Recognition of a Roadblock/LAMTOR2 domain protein by a nanobody

An aspartate in a short loop between two strands marked one edge of the site, setting a negative charge beside a run of aliphatic side chains. It belonged to the target, a Roadblock/LAMTOR2 domain-containing protein from Demequina, whose sequence here may represent a single domain. The structures, and the direction of every change in binding, were computed and never confirmed by measurement.

Target sequence: MIARDRCAAFARELHEHPGVHRVIFAGADGLAHYDDARLEDRERGAAAAATLAGVAGLVAQSLGLDETEGSVIYGTSRQVITRAVSDDLLLVVLADAGEPGNGVYREVRRVSRAIADEGLTF

Starting nanobody sequence: QVQLQESGGGLEQPGGSLRLSCATSGVISGANLLGWYRQAPGKQRELVATFLGSGIPVYADFVEGRFTISRDNAKNTVYLQMNGLRPEDTAVYYCHALLLVKIRGPPNQYWGQGTQVTVSS

Backbone model:
Amino acid sequence: MIARDRCAAFARELHEHPGVHRVIFAGADGLAHYDDARLEDRERGAAAAATLAGVAGLVAQSLGLDETEGSVIYGTSRQVITRAVSDDLLLVVLADAGEPGNGVYREVRRVSRAIADEGLTF
Amino acid sequence: QVQLQESGGGLEQPGGSLRLSCATSGVISGANLLGWYRQAPGKQRELVATFLGSGIPVYADFVEGRFTISRDNAKNTVYLQMNGLRPEDTAVYYCHALLLVKIRGPPNQYWGQGTQVTVSS
């Protein structure tokens, strides 16, 4: 699992995109490895996101998809974007709703690949 | 390797109370979901209450504050306190756990055998 200071650096990079509100790095067990919310709020986001990943895995298995790389929840004004960054770590981004093909999706994917390219599996 | 065993079901009057217990035989502390579903005859299985991760409870709308989920991690046990029982609460109640071991891997799902709750006037 990557160091928390590396998570913080990637989170700062994501926050350069207008509309990013919260960045979480969550373990499969639902514990936050990094979360830029206030301490009392942290476990709820990571727990919910890891559960979403688990349920998405069931859906993927039922529909014949390969391994699940991530999920998106579309709200009316905001969205939650998740991407697996390793077998042990999920990147979760709360952002404003964006237009297709531009913006925050691209940045989340780019950051996810940067983490994977650093070979950060602990 | 994880097994779930429910107990505490039975017959009750409307307005009565029951406490369901689910003992786990393995370590389930990292479960992404741990809680209770129910299935009435002729109906689909539906969520009653579950923990998300280590301690965030979620309840189905029909619970309306009548049921409380709790857990004792030292005993590897999850409970459902059921108050204000109604005839429509009659169902088999199942303990359920979802455990994701690897983010990219399939989750493990565990179900108990169920315990019958019957509420009759």
């Amino acid at each position: 699992m990557i160091a928390r200071d590396r998570c913080a650096a990637f989170a700062r990079e994501l926050h350069e995109h207008p509309g990013v509100h919260r960045v979480i790095f969550a373990g499969a067990d639902g514990l936050a490895h990094y979360d830029d919310a206030r301490l009392e709020d942290r476990e709820r986001g990571a727990a919910a996101a890891a559960t979403l990943a688990g349920v998405a895995g069931l859906v993927a298995q039922s529909l014949g998809l390969d391994e699940t790389e991530g999920s998106v929840i579309y709200g009316t004004s905001r969205q939650v974007i998740t991407r697996a960054v390793s077998d042990d770590l999920l990147l979760v981004v709360l952002a404003d709703a964006g237009e297709p093909g531009n913006g925050v999706y691209r940045e989340v994917r780019r950051v996810s690949r940067a983490i994977a390219d650093e070979g950060l599996t602990f | 390797q994880v097994q779930l065993q429910e107990s505490g079901g039975g017959l009750e009057q409307p307005g009565g109370s029951l406490r369901l217990s689910c003992a786990t035989s393995g370590v389930i502390s990292g479960a992404n979901l741990l809680g209770w579903y129910r299935q009435a005859p002729g109906k689909q299985r539906e969520l009653v209450a579950t923990f998300l991760g280590s301690g965030i409870p979620v309840y189905a709308d029909f619970v309306e504050g009548r049921f409380t989920i709790s857990r004792d991690n030292a005993k590897n046990t999850v409970y459902l306190q059921m108050n204000g029982l109604r005839p429509e609460d009659t169902a088999v109640y199942y303990c359920h756990a979802l455990l994701l071991v690897k983010i990219r891997g399939p989750p493990n799902q565990y179900w108990g055998q169920g315990t019958q709750v019957t509420v009759s006037s």

Numbering runs sequentially along each chain and follows no antibody scheme. The aspartate was the target's Asp87, and the site also took in neighbouring loops and a helical face extending from Arg44 to Gln61. The nanobody met it with its three binding loops, CDR1, CDR2 and CDR3. Each trial altered the best design so far, called the incumbent; the replaced residues were always the nanobody's.

The first trial combined Gly53Arg in CDR2 with Arg104Ile in CDR3. Gly53 had grazed the target's Ala47 and Thr51, while Arg104 lay against Glu67, Ala84 and Ser86, hydrogen-bonded to the Ala84 backbone and formed a salt bridge with Asp87. The variant underperformed in silico and was dropped. It had no reliable pose, but isoleucine cannot pair with a carboxylate, and arginine may have crowded the glycine's place.

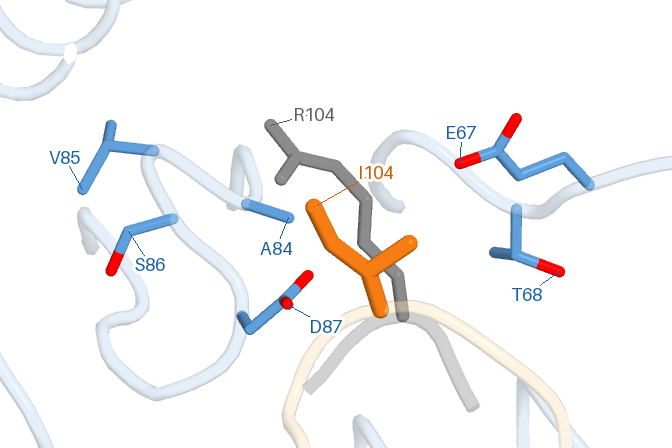
Arg104Ile near the target's Glu67, Ala84, Ser86 and Asp87, with the old side chain gray, the new one orange and target residues blue. Throughout, dashed lines are the polar contacts of just the one model drawn; only those that persist from model to model count as bonds in the text.

Asn32Arg in CDR1 came next, with Lys102Arg in CDR3. Asn32 had hydrogen-bonded to the target's Ala28 backbone and, through its own backbone, to Thr51, which it also touched; Lys102 rested on Asp87. This pair outperformed the starting design in silico and became the incumbent. Arg32 bonded to the backbones of Asp29 and Ala47 and packed against Ala50 and Thr51, while Arg102 formed salt bridges with Glu67 and Asp87. Elsewhere, the nanobody's Arg104 gained a backbone bond to Thr68 and its Leu33 drew away from Thr51. Arginine's reach and many hydrogen-bond donors plausibly helped, though the credit could not be divided.

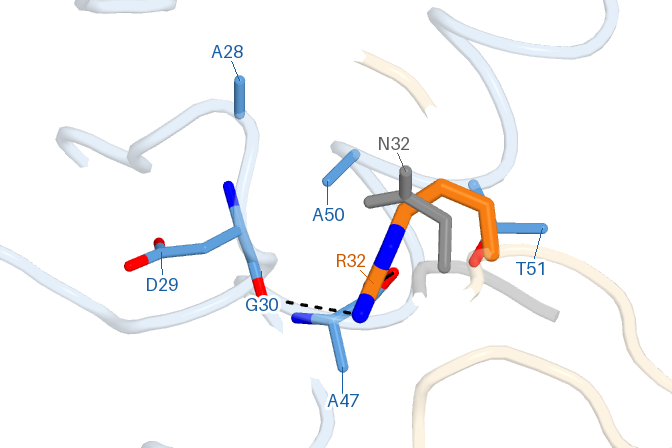
Asn32Arg among the target's Ala28, Asp29, Ala47, Ala50 and Thr51.

Arg32Trp and Ile103Trp were then tried together. Arg32 linked the target's Asp29 loop to the helix. Ile103, in CDR3, nestled among Ala28, Ala84, Asp87, Asp88, Leu89 and Leu90, sharing a backbone hydrogen bond with Asp87. The result underperformed in silico by a wide margin, and no dependable pose emerged. Tryptophan could hardly reproduce arginine's bonds, and its rigid rings may have fitted the isoleucine's pocket poorly.

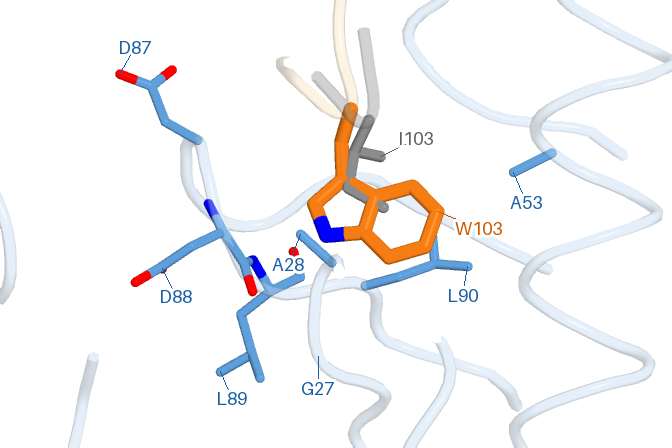
Ile103Trp with the target's Ala28, Asp87, Leu89 and Leu90.

The fourth trial made conservative replacements, Leu33Ile in CDR1 and Arg104Lys. Leu33 had only brushed the target's Val55, whereas Arg104 by now paired with both Glu69 and Asp87. In silico, the variant underperformed. Ile33 made only glancing contact with Thr51 and Val55. Lys104 still lay against Glu67, Ala84 and Ser86, but the salt bridges and the bonds to Thr68 and Ala84 were gone. Positive charge alone seemed a poor substitute for arginine's broad guanidinium group.

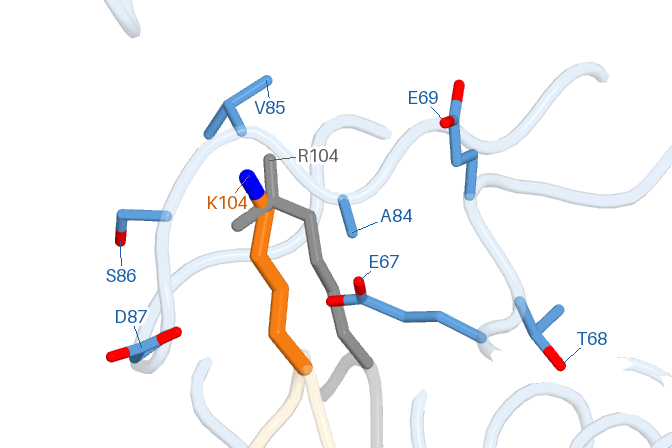
Arg104Lys beside the target's Glu67, Thr68, Glu69, Ala84 and Asp87.

Leu100Gln and Ile103Val both altered CDR3. Leu100 had covered the target's Ala28, Ala53 and Gly54, next to the pocket holding Ile103. The pair underperformed badly in silico, with no trustworthy pose. Glutamine brought a polar amide to a largely nonpolar surface, and the shorter valine may have left a cavity; either could have been costly.

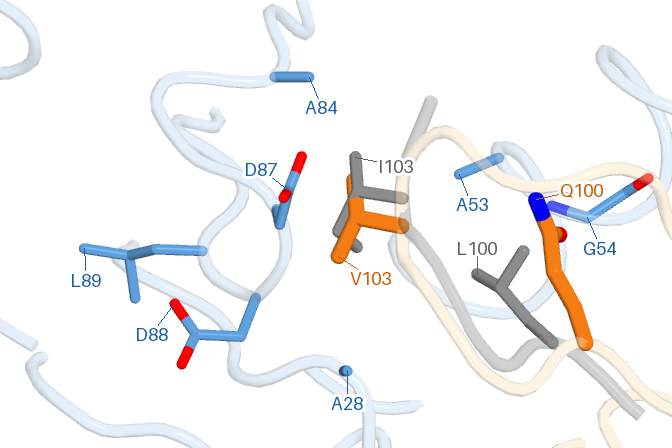
Ile103Val and Leu100Gln near the target's Ala28, Ala53, Gly54, Asp87 and Leu89.

Leu98Glu and Pro106Gly, also in CDR3, replaced residues resting on the target's Gly54 and Gln61, respectively. This variant underperformed heavily in silico and could not be placed with confidence. Burying a carboxylate against an uncharged helix is usually unfavourable, and exchanging proline for glycine may have loosened the loop.

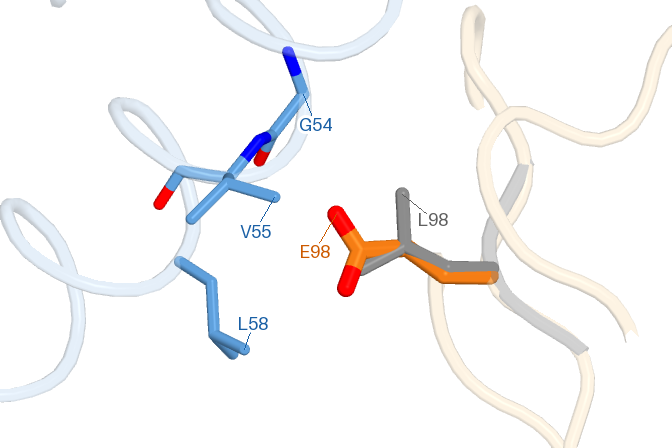
Leu98Glu, with the variant laid onto the earlier design's pose, beside the target's Gly54, Val55 and Leu58.

The seventh trial joined Leu52Lys in CDR2 to Arg104Ser. Leu52 had no persistent contact with the target, while Arg104 held its salt bridges to Glu69 and Asp87. The design greatly underperformed the incumbent in silico, and its pose was uncertain. Serine was presumably too short, as well as uncharged, to maintain that network, although the lysine could also have done harm.

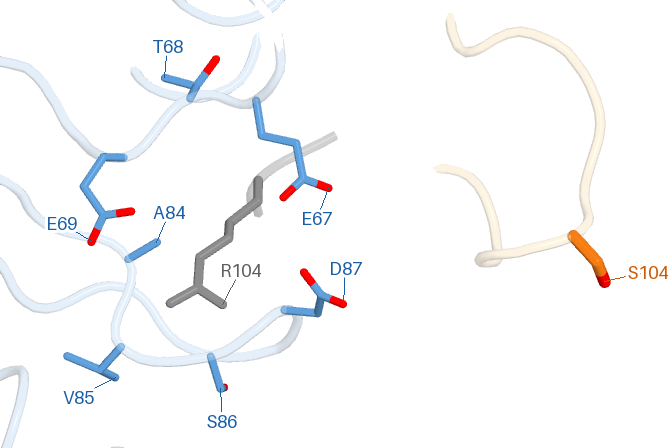
Arg104Ser, with the variant laid onto the earlier design's pose, near the target's Glu67, Glu69, Ala84 and Asp87.

Leu100Phe and Ile103Phe put aromatic rings where aliphatic side chains had met the target's Ala53 and Gly54 and the pocket by Leu89. Together they underperformed severely in silico. No convincing pose was found. Both positions had stayed hydrophobic, which suggested that shape or size mattered at one or both.

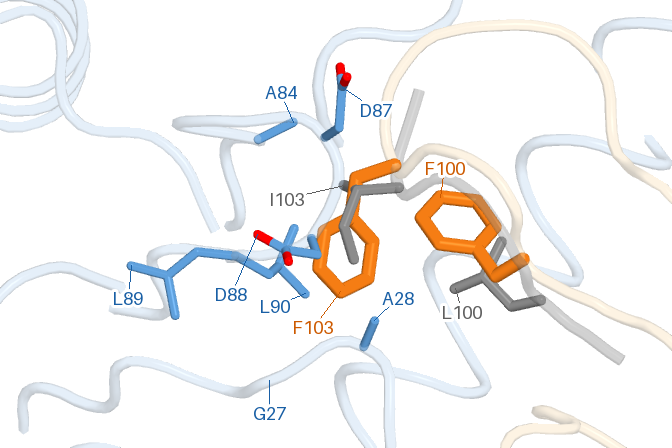
Ile103Phe and Leu100Phe among the target's Ala28, Ala84, Asp87, Leu89 and Leu90.

Arg104Gly was paired with Gln109Leu, removing the side chain that reached the target's Glu69 and Asp87 and changing a CDR3 residue that lay on Leu58. The variant underperformed in silico and lacked a reliable pose. Leucine against leucine was chemically reasonable, but any benefit was probably outweighed by losing the arginine.

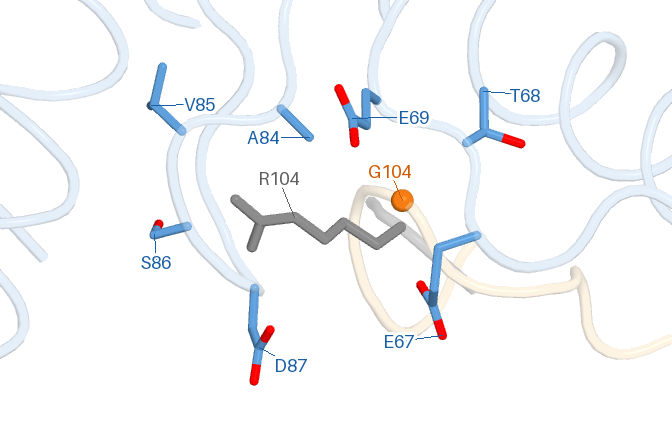
Arg104Gly beside the target's Glu67, Glu69, Ser86 and Asp87.

Ile103Tyr and Arg104Thr changed the pocket residue and its charged neighbour, both of which engaged the target's Ala84 and Asp87. The combination underperformed in silico. Tyr103 kept the backbone bond to Asp87 and added a bond to the Gly27 backbone, trading contact with Ala28 and Ala84 for Gly27, Ala50 and Ala53. Thr104 touched Ser86 and hydrogen-bonded to Asp87, without salt bridges. Nearby, the nanobody's Arg32 shifted its bonding from Ala47 to Ala28, and its Leu100 left Ala28. The pocket could thus house a ring in the model, and the lost arginine may have accounted for the decline.

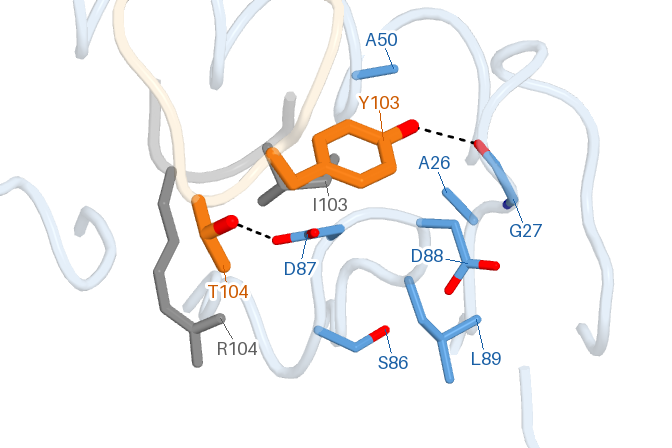
Ile103Tyr and Arg104Thr with the target's Gly27, Ala50, Ser86, Asp87 and Leu89.

In the eleventh trial, Arg32Met and Ile103Lys replaced the residue bonded to the target's Asp29 and Ala47 and the one seated against Leu89 and Leu90. A large underperformance followed in silico, with no credible pose. Methionine's side chain donates no hydrogen bonds, and lysine probably carried charge into a partly nonpolar pocket, despite the aspartates at its rim.

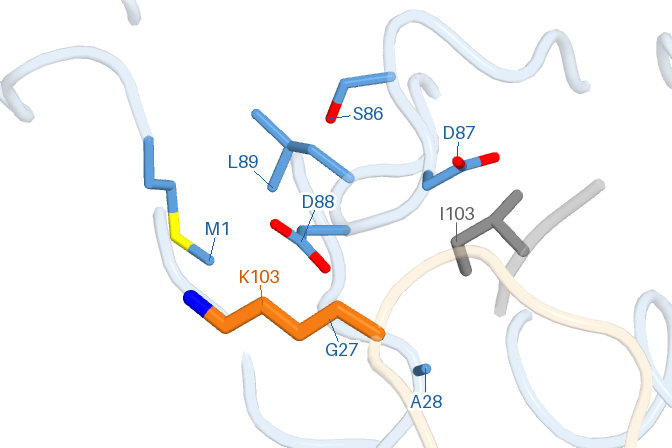
Ile103Lys, with the variant laid onto the earlier design's pose, near the target's Ala28, Asp87, Asp88 and Leu89.

Leu52Lys was tried again, now with Arg102Lys. Leu52 had no lasting target contact, while Arg102 paired with the target's Glu67 and Asp87. The variant underperformed sharply in silico and gave no dependable pose. Lost salt bridges were one possible cause. However, the starting design had been posed with Lys102, and both variants carrying Lys52 had fared very poorly, which cast suspicion on position 52 for reasons the contacts did not reveal.

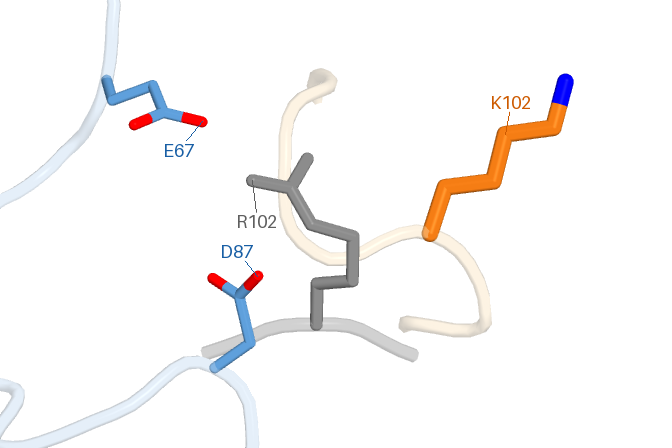
Arg102Lys, with the variant laid onto the earlier design's pose, beside the target's Glu67 and Asp87.

Arg32Tyr and Gly53Ser both bordered the target's Thr51, which Arg32 packed against and Gly53 now hydrogen-bonded through its backbone. In silico the pair underperformed by a long way, and the pose was unresolved. Tyrosine was unlikely to bridge Asp29 and Ala47 as arginine had, and even serine may have been too large so close to the helix.

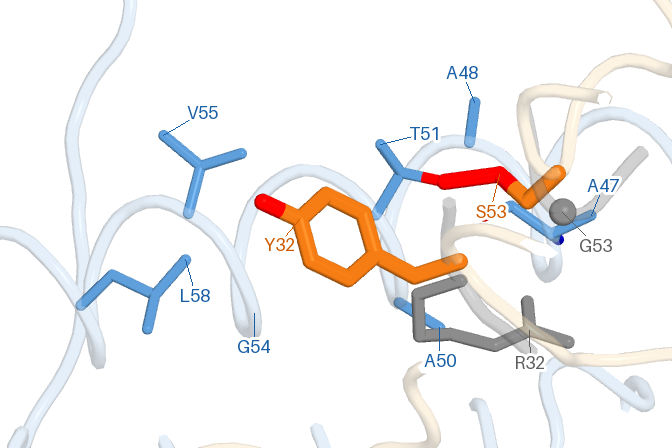
Arg32Tyr and Gly53Ser along the target's Ala47, Ala50, Thr51 and Gly54.

Arg32His came with Leu98Ser, changing the link to the target's Asp29 and Ala47 and the cover over Gly54. The design underperformed in silico, again without a secure pose. Both new side chains were shorter, so histidine may have missed the backbone carbonyls while serine left the helix exposed.

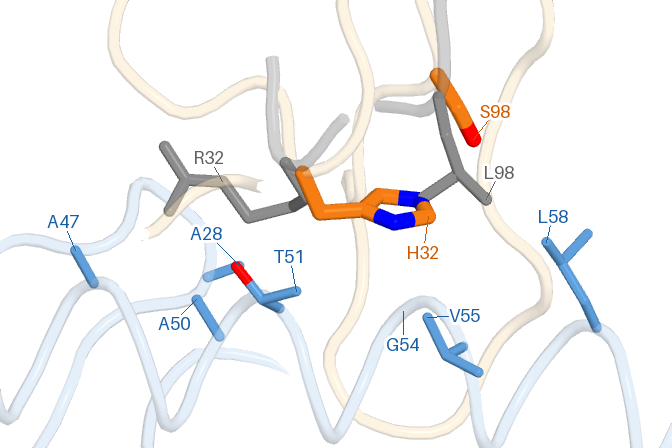
Arg32His and Leu98Ser near the target's Ala47, Thr51, Gly54 and Leu58.

Arg32Gln and Arg104Tyr replaced the arginines that engaged the target's Asp29 on one side and Glu69 and Asp87 on the other. The variant underperformed markedly in silico and could not be positioned reliably. Both replacements could still form hydrogen bonds, but they gave up positive charge facing an acidic surface, a likely reason for the large loss.

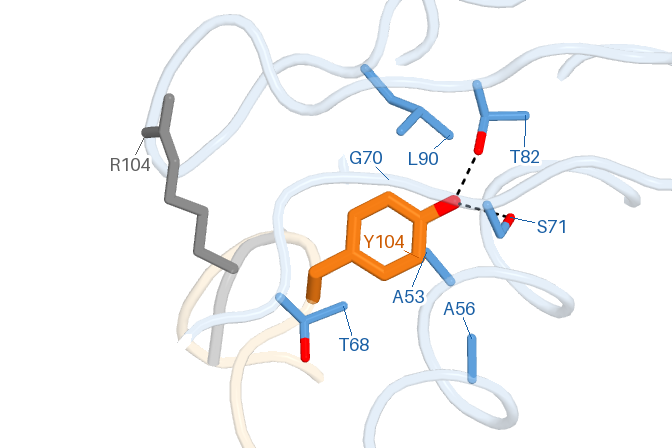
Arg104Tyr with the target's Thr68, Gly70, Ser71, Thr82 and Leu90.

The sixteenth trial combined Ser54Trp in CDR2 with Leu98Met. The nanobody's Ser54 had scarcely reached the target's Arg44 and Ala47, and Leu98 lay on the target's Gly54. The variant outperformed the incumbent in silico and took its place. Trp54 spread over Arg44, Ala47, Ala48 and Thr51, and Met98 reached Leu58 as well as Gly54. The nanobody's Pro107 also gained contact with Gly54, while Arg104 lost its bond to Ala84. A broad ring and a flexible nonpolar chain probably covered the helix more fully, though neither was tested alone.

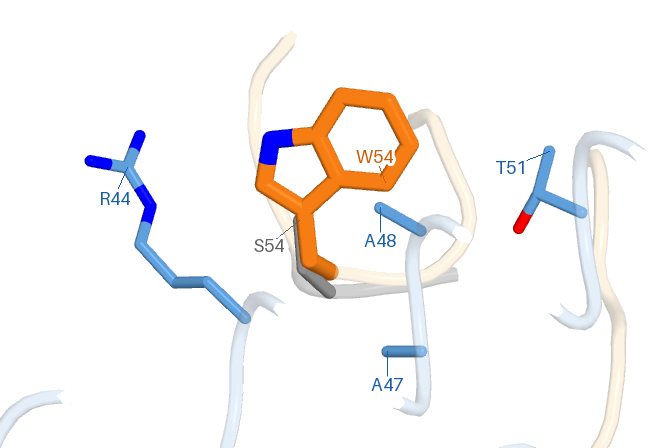
Ser54Trp against the target's Arg44, Ala47, Ala48 and Thr51.

Arg102Lys returned alongside Gly105Lys in CDR3. Arg102 had paired with the target's Glu67 and Asp87, and Gly105 had no stable contact. This design outperformed its parent in silico and became the incumbent. Lys102 rested on Asp87 and formed a salt bridge with Asp88, while Lys105 took over Glu67. Arg104 regained its bond to Ala84, and the nanobody's Pro106 packed against Gln61. Spreading positive charge across the acidic loops was a plausible advantage, and the tolerance of Lys102 here strengthened the suspicion against Lys52.

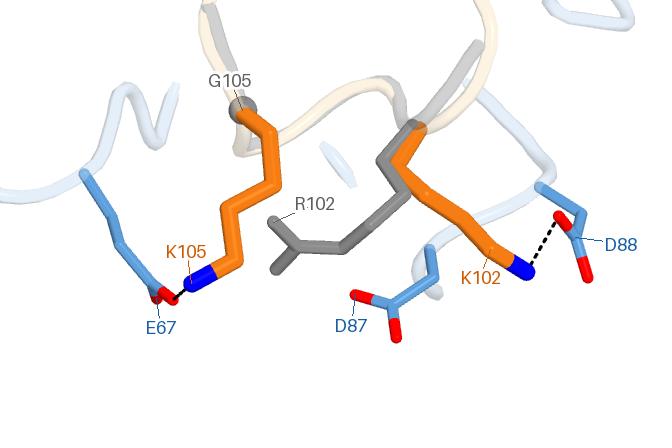
Arg102Lys and Gly105Lys beside the target's Glu67, Asp87 and Asp88.

Gly30Arg in CDR1 was combined with Ile56Pro in CDR2. The nanobody's Gly30 had no regular partner, whereas Ile56 leaned on the target's Arg44. The variant underperformed in silico and was set aside. Neither new residue held a contact. Leu52 gained a backbone bond to Thr51, but Arg32 lost its hold on Ala47, Ala50 and Thr51, suggesting that the loops had shifted unfavourably along the helix.

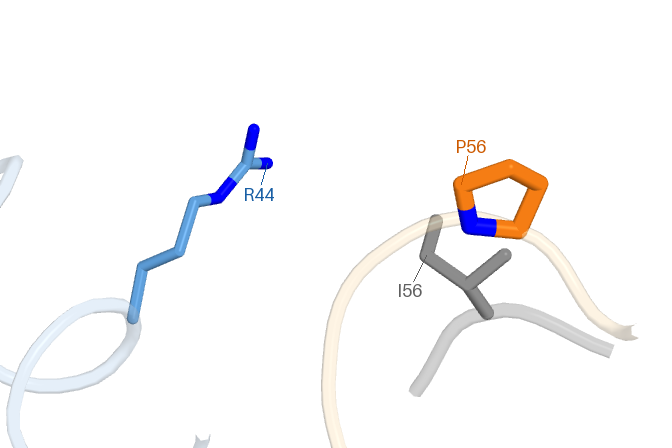
Ile56Pro near the target's Arg44.

The best design overall was that of the seventeenth trial, which far outperformed the start in silico, with a moderately confident predicted interface. It carried Asn32Arg, Ser54Trp, Leu98Met and Gly105Lys, and position 102 had reverted to lysine.

Final nanobody sequence: QVQLQESGGGLEQPGGSLRLSCATSGVISGARLLGWYRQAPGKQRELVATFLGWGIPVYADFVEGRFTISRDNAKNTVYLQMNGLRPEDTAVYYCHAMLLVKIRKPPNQYWGQGTQVTVSS

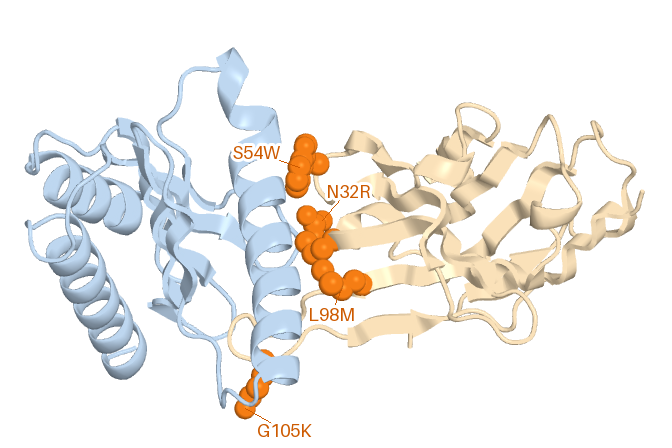
The whole final complex, with the target pale blue, the nanobody pale orange and side chains differing from the start shown as orange spheres.

The predictions favoured a binder that set positive charge against the target's acidic loops and nonpolar surface against its helix. In CDR3, they favoured Arg104 paired with Glu69 and Asp87, flanked by a basic residue at 102 and Lys105 facing Glu67. Ile103 suited the pocket by Leu89 and Leu90, and Leu100 the surface around Ala28 and Ala53. Along the helix, the preferred arrangement had Arg32 bonding to the target's backbone, Trp54 and Ile56 near Arg44, and Met98, Pro106, Pro107 and Gln109 covering the stretch from Gly54 to Gln61.

The predictions argued against replacing Arg32, Ile103 or Arg104, against polar or charged groups at 98 and 100, and against phenylalanine at 100, lysine at 52, proline at 56 or any side chain at the nanobody's position 53. Because every trial changed two residues, these preferences remained inferences from paired replacements.